# Nanobody variants against Mini-ribonuclease 3

The target is Mini-ribonuclease 3 from Eubacteriales.

Target sequence: MTETEISSLSVLSLAHIGDGVYELLVRTHLVSSGISRVDRLHKESIAIVNASAQAKAAYAIMDKLSEHELAVYKRGRNARVNSVPKNTNPACYHAATGLETLFGWLWLREETDRVKQLFTIILETL

Starting nanobody, numbered sequentially along the chain: EVQLLESGGGLVQPGGSLRLSCAASGRTIGIFDMAWFRQAPGKERELVSEIFRDGDTNYADSVKGRFTISRDNSKNTLYLQMNSLKPEDTAVYYCNAFAIEGGELLDYWGQGTLVTVSS

In silico complex, binder last:
Amino acid sequence: MTETEISSLSVLSLAHIGDGVYELLVRTHLVSSGISRVDRLHKESIAIVNASAQAKAAYAIMDKLSEHELAVYKRGRNARVNSVPKNTNPACYHAATGLETLFGWLWLREETDRVKQLFTIILETL
Amino acid sequence: EVQLLESGGGLVQPGGSLRLSCAASGRTIGIFDMAWFRQAPGKERELVSEIFRDGDTNYADSVKGRFTISRDNSKNTLYLQMNSLKPEDTAVYYCNAFAIEGGELLDYWGQGTLVTVSS
């Protein structure tokens, strides 16, 4: 996508893309680590992609972000939310949305090396 | 290890103002994202406003322009200035402090302070 097209996307659209990107990275990691049973892959991926785990991931990379990347993360974190899913701490939800917004933004810009670099940092904290 | 104590609630007429305080003890509040929540009788708890540790703020649509969140790190206290109060603002208001430290989720809540807006 062009820079103009990306800049016109809502935070929710960016986070939607980032949810898919993050899920793909997690599933790729789990398969590559030798987990082959589908029910276990599903269970293990949920343990890493849930809001609390994503909040921890966001905090782990926050000091590694450029000024522009941090601004994108904050756009997602600060997105207006009139309701938070039940049984989810709102701060976790906000941080998770920020992380997904950042990953969606980087992916649409085709910065796949940066995406992998940040994901490697996240994996080191698991 | 962190205790949050809300104060400043009470009975007020529509159009009135109140200022809620949340005094923190045990730790300084500088590492926390902090928030005000409210719960009206028979309803789910909802986010009212939040202030992130970097100073950014966020507000529910229902309170934008009427409520102001702030914090004073020197007094270790979070505030909520509530203006132009309406009957639908009647609720127990809760203070929340959240952080991740050393890989652990820290999530502290106060006991709440009752705000009643009624003529």
């Amino acid at each position: 996508m062009t820079e103009t097209e990306i800049s016109s996307l809502s935070v929710l659209s960016l986070a939607h893309i980032g949810d898919g990107v993050y899920e793909l990275l997690v599933r790729t990691h789990l398969v590559s680590s030798g987990i082959s049973r589908v029910d276990r892959l599903h269970k293990e991926s949920i343990a890493i992609v849930n809001a609390s785990a994503q909040a921890k991931a966001a905090y782990a990379i926050m000091d590694k972000l450029s000024e522009h990347e941090l601004a994108v993360y904050k756009r997602g974190r600060n997105a207006r939310v009139n309701s938070v899913p039940k049984n989810t701490n709102p701060a976790c939800y906000h941080a998770a949305t920020g992380l997904e917004t950042l990953f969606g933004w980087l992916w649409l810009r085709e910065e796949t090396d940066r995406v992998k670099q940040l994901f490697t940092i996240i994996l080191e904290t698991l | 290890e962190v205790q949050l104590l809300e104060s400043g609630g009470g009975l007020v007429q529509p159009g009135g103002s109140l200022r809620l305080s949340c005094a923190a003890s045990g730790r300084t509040i500088g590492i926390f994202d902090m928030a005000w929540f409210r719960q009206a009788p028979g309803k789910e708890r909802e986010l009212v406003s939040e202030i992130f540790r970097d100073g950014d703020t966020n507000y529910a649509d229902s309170v934008k322009g009427r409520f102001t969140i702030s914090r004073d790190n020197s007094k270790n206290t979070l505030y909520l200035q509530m203006n132009s109060l309406k009957p639908e603002d009647t609720a127990v208001y809760y203070c929340n402090a959240f952080a991740i430290e050393g890989g652990e989720l820290l999530d502290y809540w106060g006991q709440g302070t009752l705000v009643t807006v009624s003529s």

All structures here are computed, and every verdict on binding comes from a prediction, not a measurement.

## I100N

Q: The binder's CDR3 residue Ile100 rests against target Ala55, Lys56 and Tyr59. If I100N were made, would predicted binding suffer?

A: Yes, it would, and the starting nanobody remains the working design. No reliable pose emerges, but a polar amide probably suits this patch less than hydrocarbon does.

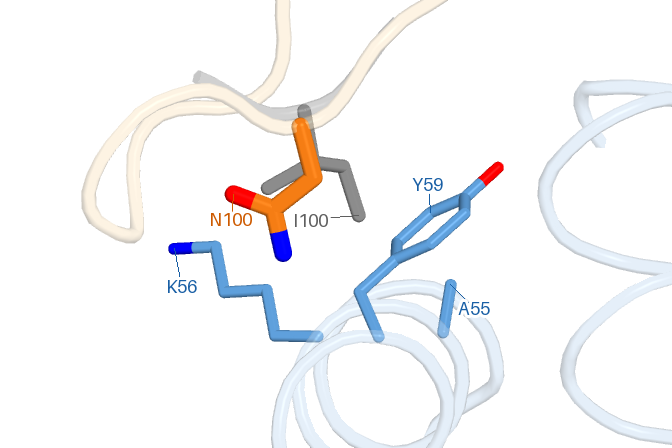
I100N beside target Ala55, Lys56 and Tyr59, with the old side chain gray, the new one orange and target residues blue. Throughout, dashed lines are the polar contacts of just the one model drawn; the text follows the consensus of the predictions, so the two can differ.

## I100V/D107E

Q: Further along CDR3 from Ile100, Asp107 hydrogen-bonds to target Asn89. Which direction does predicted affinity move with I100V/D107E?

A: Upward, and both edits enter the working design. Val100 keeps target Lys56 and Tyr59 but releases Ala55, while Glu107 retains the hydrogen bond. Binder Phe98 trades target Asn89 for Tyr59, and binder Leu105 gains target Ser52. The loop may settle better, though neither edit can be credited alone.

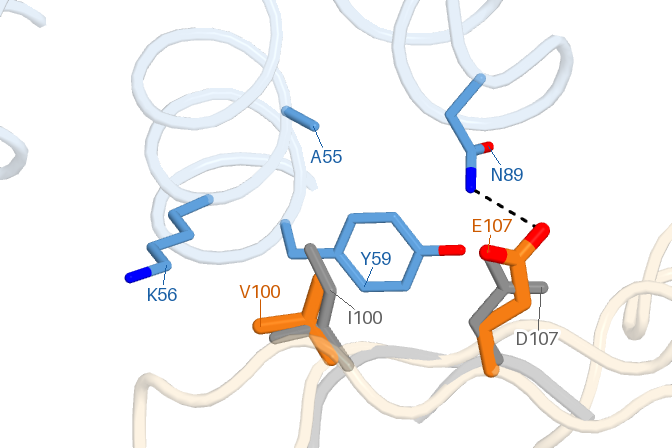
I100V/D107E with target Ala55, Lys56, Tyr59 and Asn89.

## A99N/L105I

Q: In CDR3, Ala99 has no lasting contact, while Leu105 lies against target Ser52, Lys56 and Cys92. How does A99N/L105I change predicted affinity?

A: It probably raises it, and both edits are kept. Asn99 only grazes target Tyr59, and Ile105 gives up Cys92. In CDR2, Asp54 and Asn58 gain packing with target Lys74 and Asn78 respectively, so the benefit may be indirect.

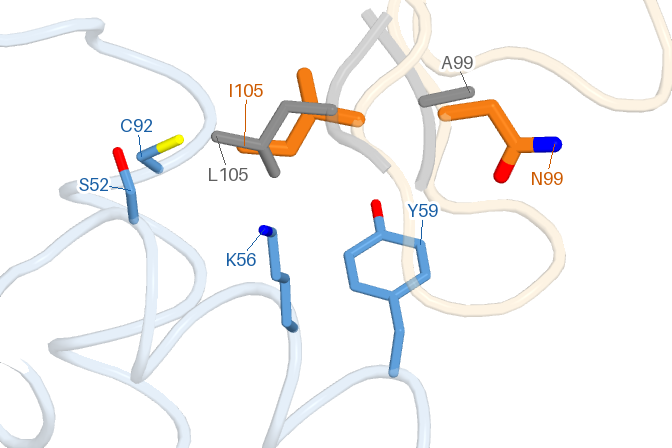
A99N/L105I with target Ser52, Lys56, Tyr59 and Cys92.

## N58F/V100L

Q: CDR2's Asn58 hydrogen-bonds to the backbone of target Asn78 and nestles against Asn78 and Val81. Binder Val100 meets target Lys56 and Tyr59. With N58F/V100L, would predicted binding suffer?

A: Yes, severely, so the pair is dropped. The model cannot place this variant with confidence. Either larger side chain might crowd the interface.

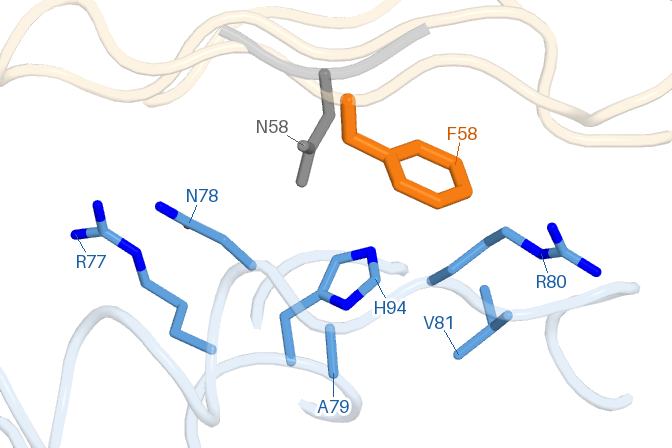
N58F near target Arg77, Asn78, Val81 and His94.

## F52Y/N58L

Q: CDR2's Phe52 leans on target Arg77, and binder Asn58 still holds the backbone of target Asn78. Where does predicted affinity move with F52Y/N58L?

A: It stays about level, and the working design stands. Tyr52 keeps the Arg77 contact. Leu58 lacks the hydrogen bond but still fits against target Asn78 and Val81, suggesting that the bond is dispensable here.

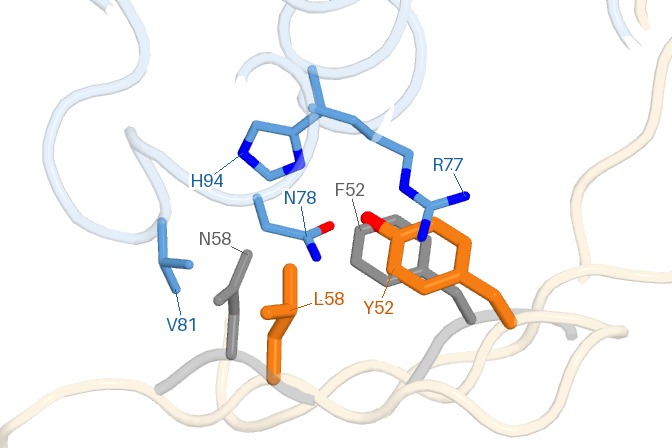
F52Y/N58L with target Arg77, Asn78, Val81 and His94.

## F52W

Q: Binder Phe52 has just one packing partner, target Arg77. How does F52W alone change predicted affinity?

A: It probably raises it, and Trp52 joins the working design. The indole spans target Arg77, Asn78 and His94, although binder Asn58 stops packing against Asn78. Aromatic faces pair well with arginine, and the broader ring likely covers this site more fully.

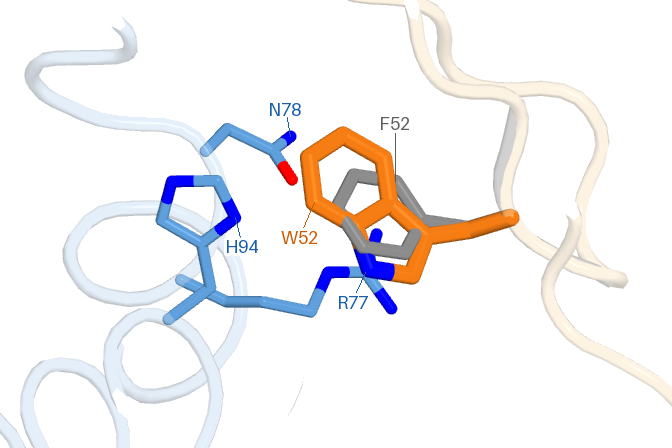
F52W with target Arg77, Asn78 and His94.

## W52D/N99Y

Q: Binder Trp52 covers those three target residues, while binder Asn99 brushes target Tyr59. If W52D/N99Y were made, would predicted binding suffer?

A: Yes, greatly, and neither edit is kept. Asp52 forms salt bridges with target Lys74 and Arg77, and Tyr99 lies against target Tyr59. However, binder Asp54 and Asp56 both lose their bridges to Arg77. A third carboxylate may compete with its neighbors while giving up the ring's coverage, though Tyr99 could share the blame.

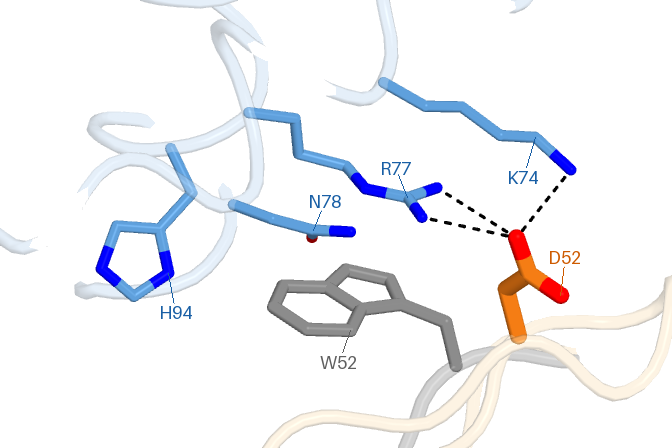
W52D with target Lys74, Arg77, Asn78 and His94.

## V100R/E107V

Q: Binder Val100 sits against target Lys56 and Tyr59, and binder Glu107 hydrogen-bonds to target Asn89. Which way does predicted affinity move with V100R/E107V?

A: Sharply downward, so the working design is unchanged. There is no trustworthy pose to inspect. Arginine would bring bulk and positive charge near target Lys56, and valine's side chain cannot hydrogen-bond, so either could be responsible.

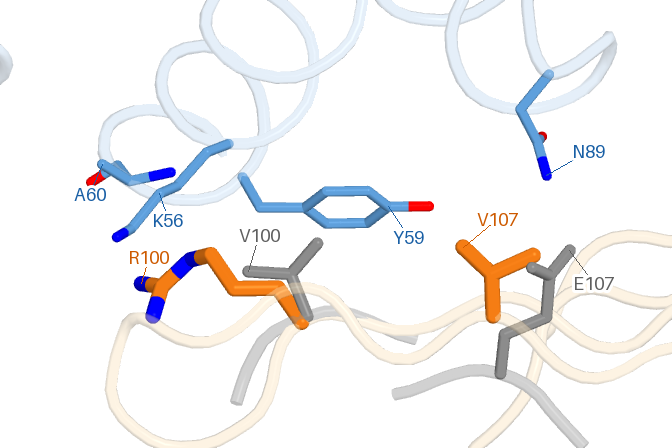
V100R/E107V with target Lys56, Tyr59, Ala60 and Asn89.

## F98G/I105F

Q: In CDR3, Phe98 contacts target Tyr59, Ala91 and Cys92, while Ile105 contacts target Ser52 and Lys56. How does F98G/I105F change predicted affinity?

A: It probably lowers it a great deal, and the variant is set aside. Gly98 merely skims target Asn89, Phe105 exchanges Lys56 for Cys92, and binder Glu107 loses its hydrogen bond. Other binder residues reach target Pro90 and Ala91, but apparently cannot make up for the changed CDR3 packing.

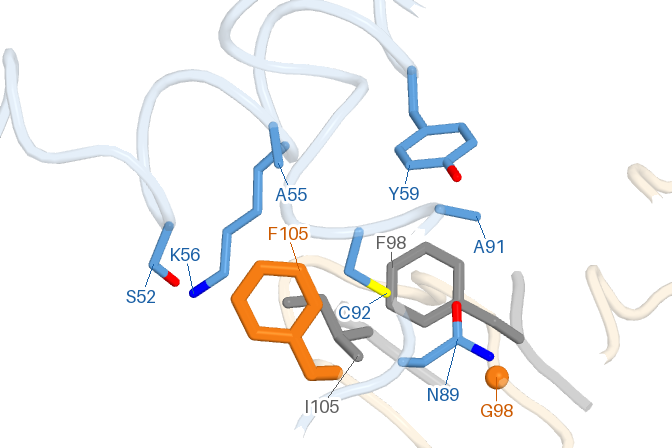
F98G/I105F with target Ser52, Lys56, Tyr59, Asn89, Ala91 and Cys92.

## R53V/Y59N

Q: In CDR2, Arg53 grazes target Tyr59, and the binder's own Tyr59 grazes target Val81. With R53V/Y59N, would predicted binding suffer?

A: No, it would hold roughly steady, and the working design stays. Neither new residue makes a lasting contact, so both positions look peripheral. Binder Leu47 and Asn58 lose contacts, perhaps offset by a salt bridge from binder Asp61 to target Arg80.

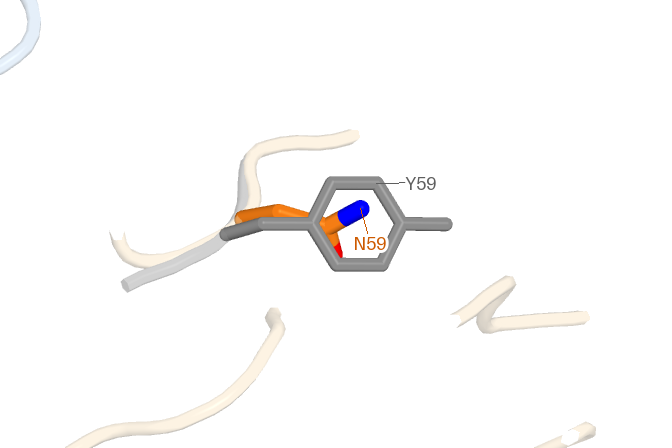
The binder's Y59N edit, with no target residue near enough to draw.

## N58V/V100L

Q: Binder Asn58 holds the backbone of target Asn78 and touches Val81, while binder Val100 meets target Lys56 and Tyr59. Which direction does predicted affinity take with N58V/V100L?

A: Steeply downward, with no dependable pose, and the pair is discarded. Leu100 is a suspect because it also appeared in N58F/V100L, but both variants alter position 58 too.

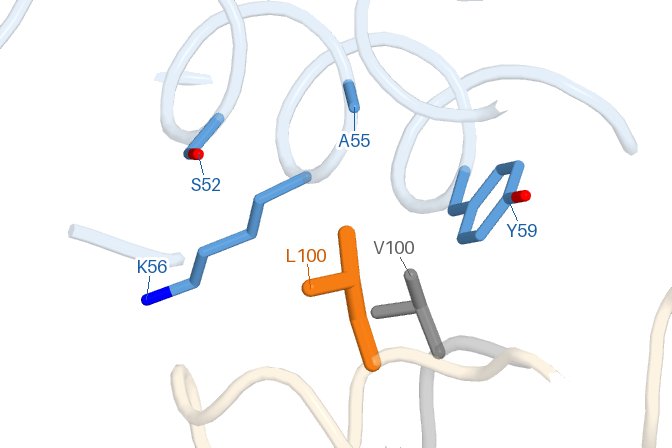
V100L with target Ser52, Ala55, Lys56 and Tyr59.

## F98W/V100L

Q: Binder Phe98 and Val100 both touch target Tyr59, with Phe98 also reaching Ala91 and Cys92. How does F98W/V100L change predicted affinity?

A: It probably lowers it drastically, so neither edit is adopted. The pose is again uncertain. Leu100 has now fared badly with different partners, whereas valine and isoleucine both fit. The site may prefer branching next to the backbone, although leucine is never tested alone and Trp98 could itself be too large.

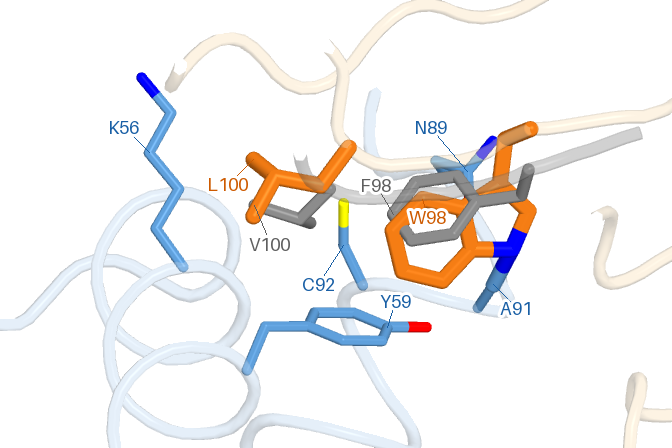
F98W/V100L with target Lys56, Tyr59, Asn89, Ala91 and Cys92.

## D56N/E107N

Q: CDR2's Asp56 forms a salt bridge with target Arg77 and a hydrogen bond with Asn78, while CDR3's Glu107 bonds to target Asn89. If D56N/E107N were made, would predicted binding suffer?

A: Yes, heavily, and the working design keeps both acids. The binder shifts, leaving Asn56 in faint contact with target Lys74. Binder Asp54 loses its bridge to Arg77, and binder Glu50 and Trp52 lose target His94. Since Asn107 keeps its hydrogen bond, the missing charge at 56 is the likelier cause.

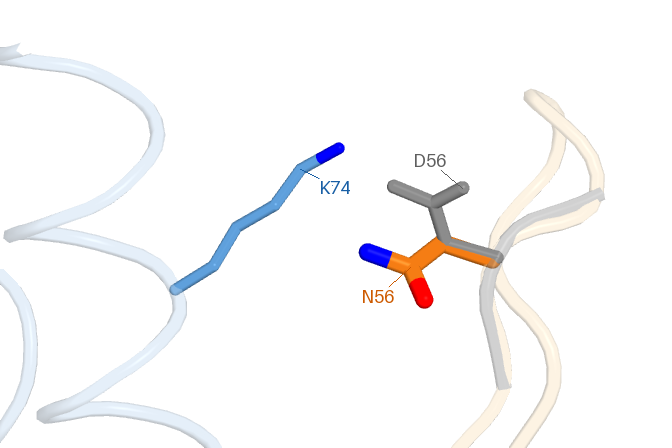
D56N near target Lys74, with the old binder laid onto the new pose.

## D54E/F98S

Q: CDR2's Asp54 forms salt bridges with target Lys74 and Arg77, and CDR3's Phe98 lies against target Tyr59, Ala91 and Cys92. Where does predicted affinity go with D54E/F98S?

A: Far downward, and the variant is not carried forward. No convincing pose is found. Glutamate preserves the charge, which points toward the lost ring at 98, though the longer acid might also fit poorly.

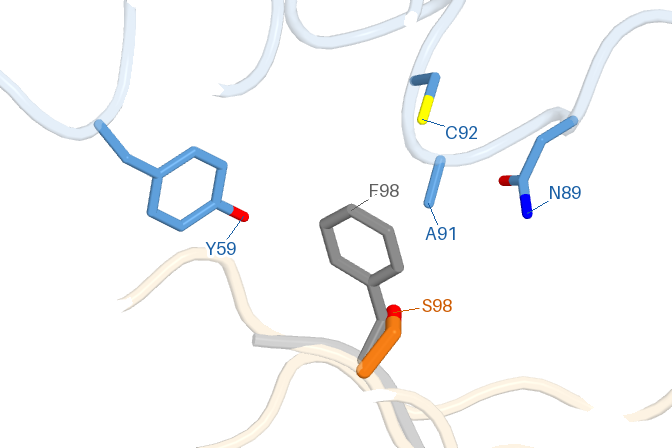
F98S with target Tyr59, Asn89, Ala91 and Cys92, the variant laid onto the earlier design's pose.

## D54V/Y59D

Q: Binder Asp54 pairs with target Lys74 and Arg77, while binder Tyr59 lightly touches target Val81. How does D54V/Y59D change predicted affinity?

A: It probably lowers it substantially, and the working design stands. Val54 finds no stable partner, and the binder moves. Asp59 makes a backbone hydrogen bond with target Asn78, while binder Glu50 leaves target His94 for Arg77. Position 59 tolerated asparagine earlier, so losing Asp54's salt bridges is the likelier cause, though the added charge at 59 may contribute.

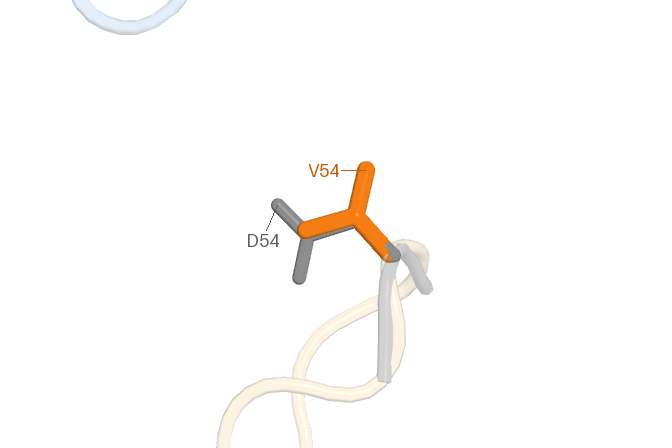
D54V with the old binder laid onto the new pose and no target residue near enough to draw.

## What this target asks of a binder

The best design carries F52W/A99N/I100V/L105I/D107E. It has a confidently modelled interface and is predicted to bind far better than the starting nanobody.

Final sequence: EVQLLESGGGLVQPGGSLRLSCAASGRTIGIFDMAWFRQAPGKERELVSEIWRDGDTNYADSVKGRFTISRDNSKNTLYLQMNSLKPEDTAVYYCNAFNVEGGEILEYWGQGTLVTVSS

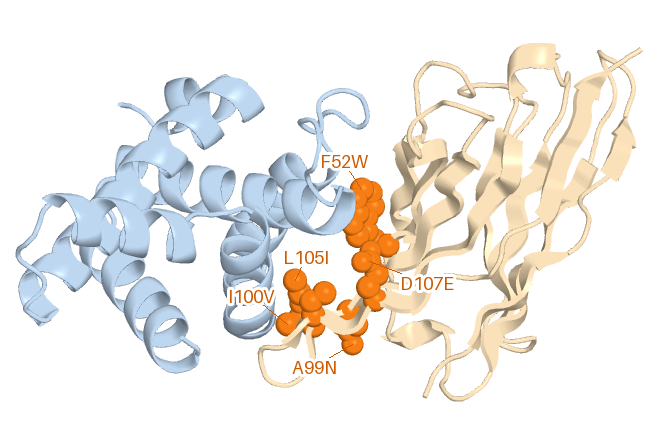
The final complex, with the target pale blue, the binder pale orange and side chains that differ from the start as orange spheres.

In CDR2, the predictions favor tryptophan at 52 over target Arg77, Asn78 and His94, with aspartates at 54 and 56 meeting the positive patch of Lys74 and Arg77. Binder positions 53, 58 and 59 tolerate some change.

In CDR3, they favor Phe98 against target Tyr59, Ala91 and Cys92, with compact hydrophobic Val100 and Ile105 on the target helix bearing Ser52, Lys56 and Tyr59. Position 107 suits a hydrogen-bonding side chain, here glutamate, facing target Asn89. Unedited binder residues add support, including Asp33 at target Tyr59, Phe37 at Pro90 and Glu50 at His94.

The predictions argue against neutralizing the CDR2 aspartates, replacing the ring at 52 with another acid, shrinking Phe98, or placing asparagine, arginine or leucine at 100. Most of these warnings come from paired edits, so the blame on any single residue remains an inference.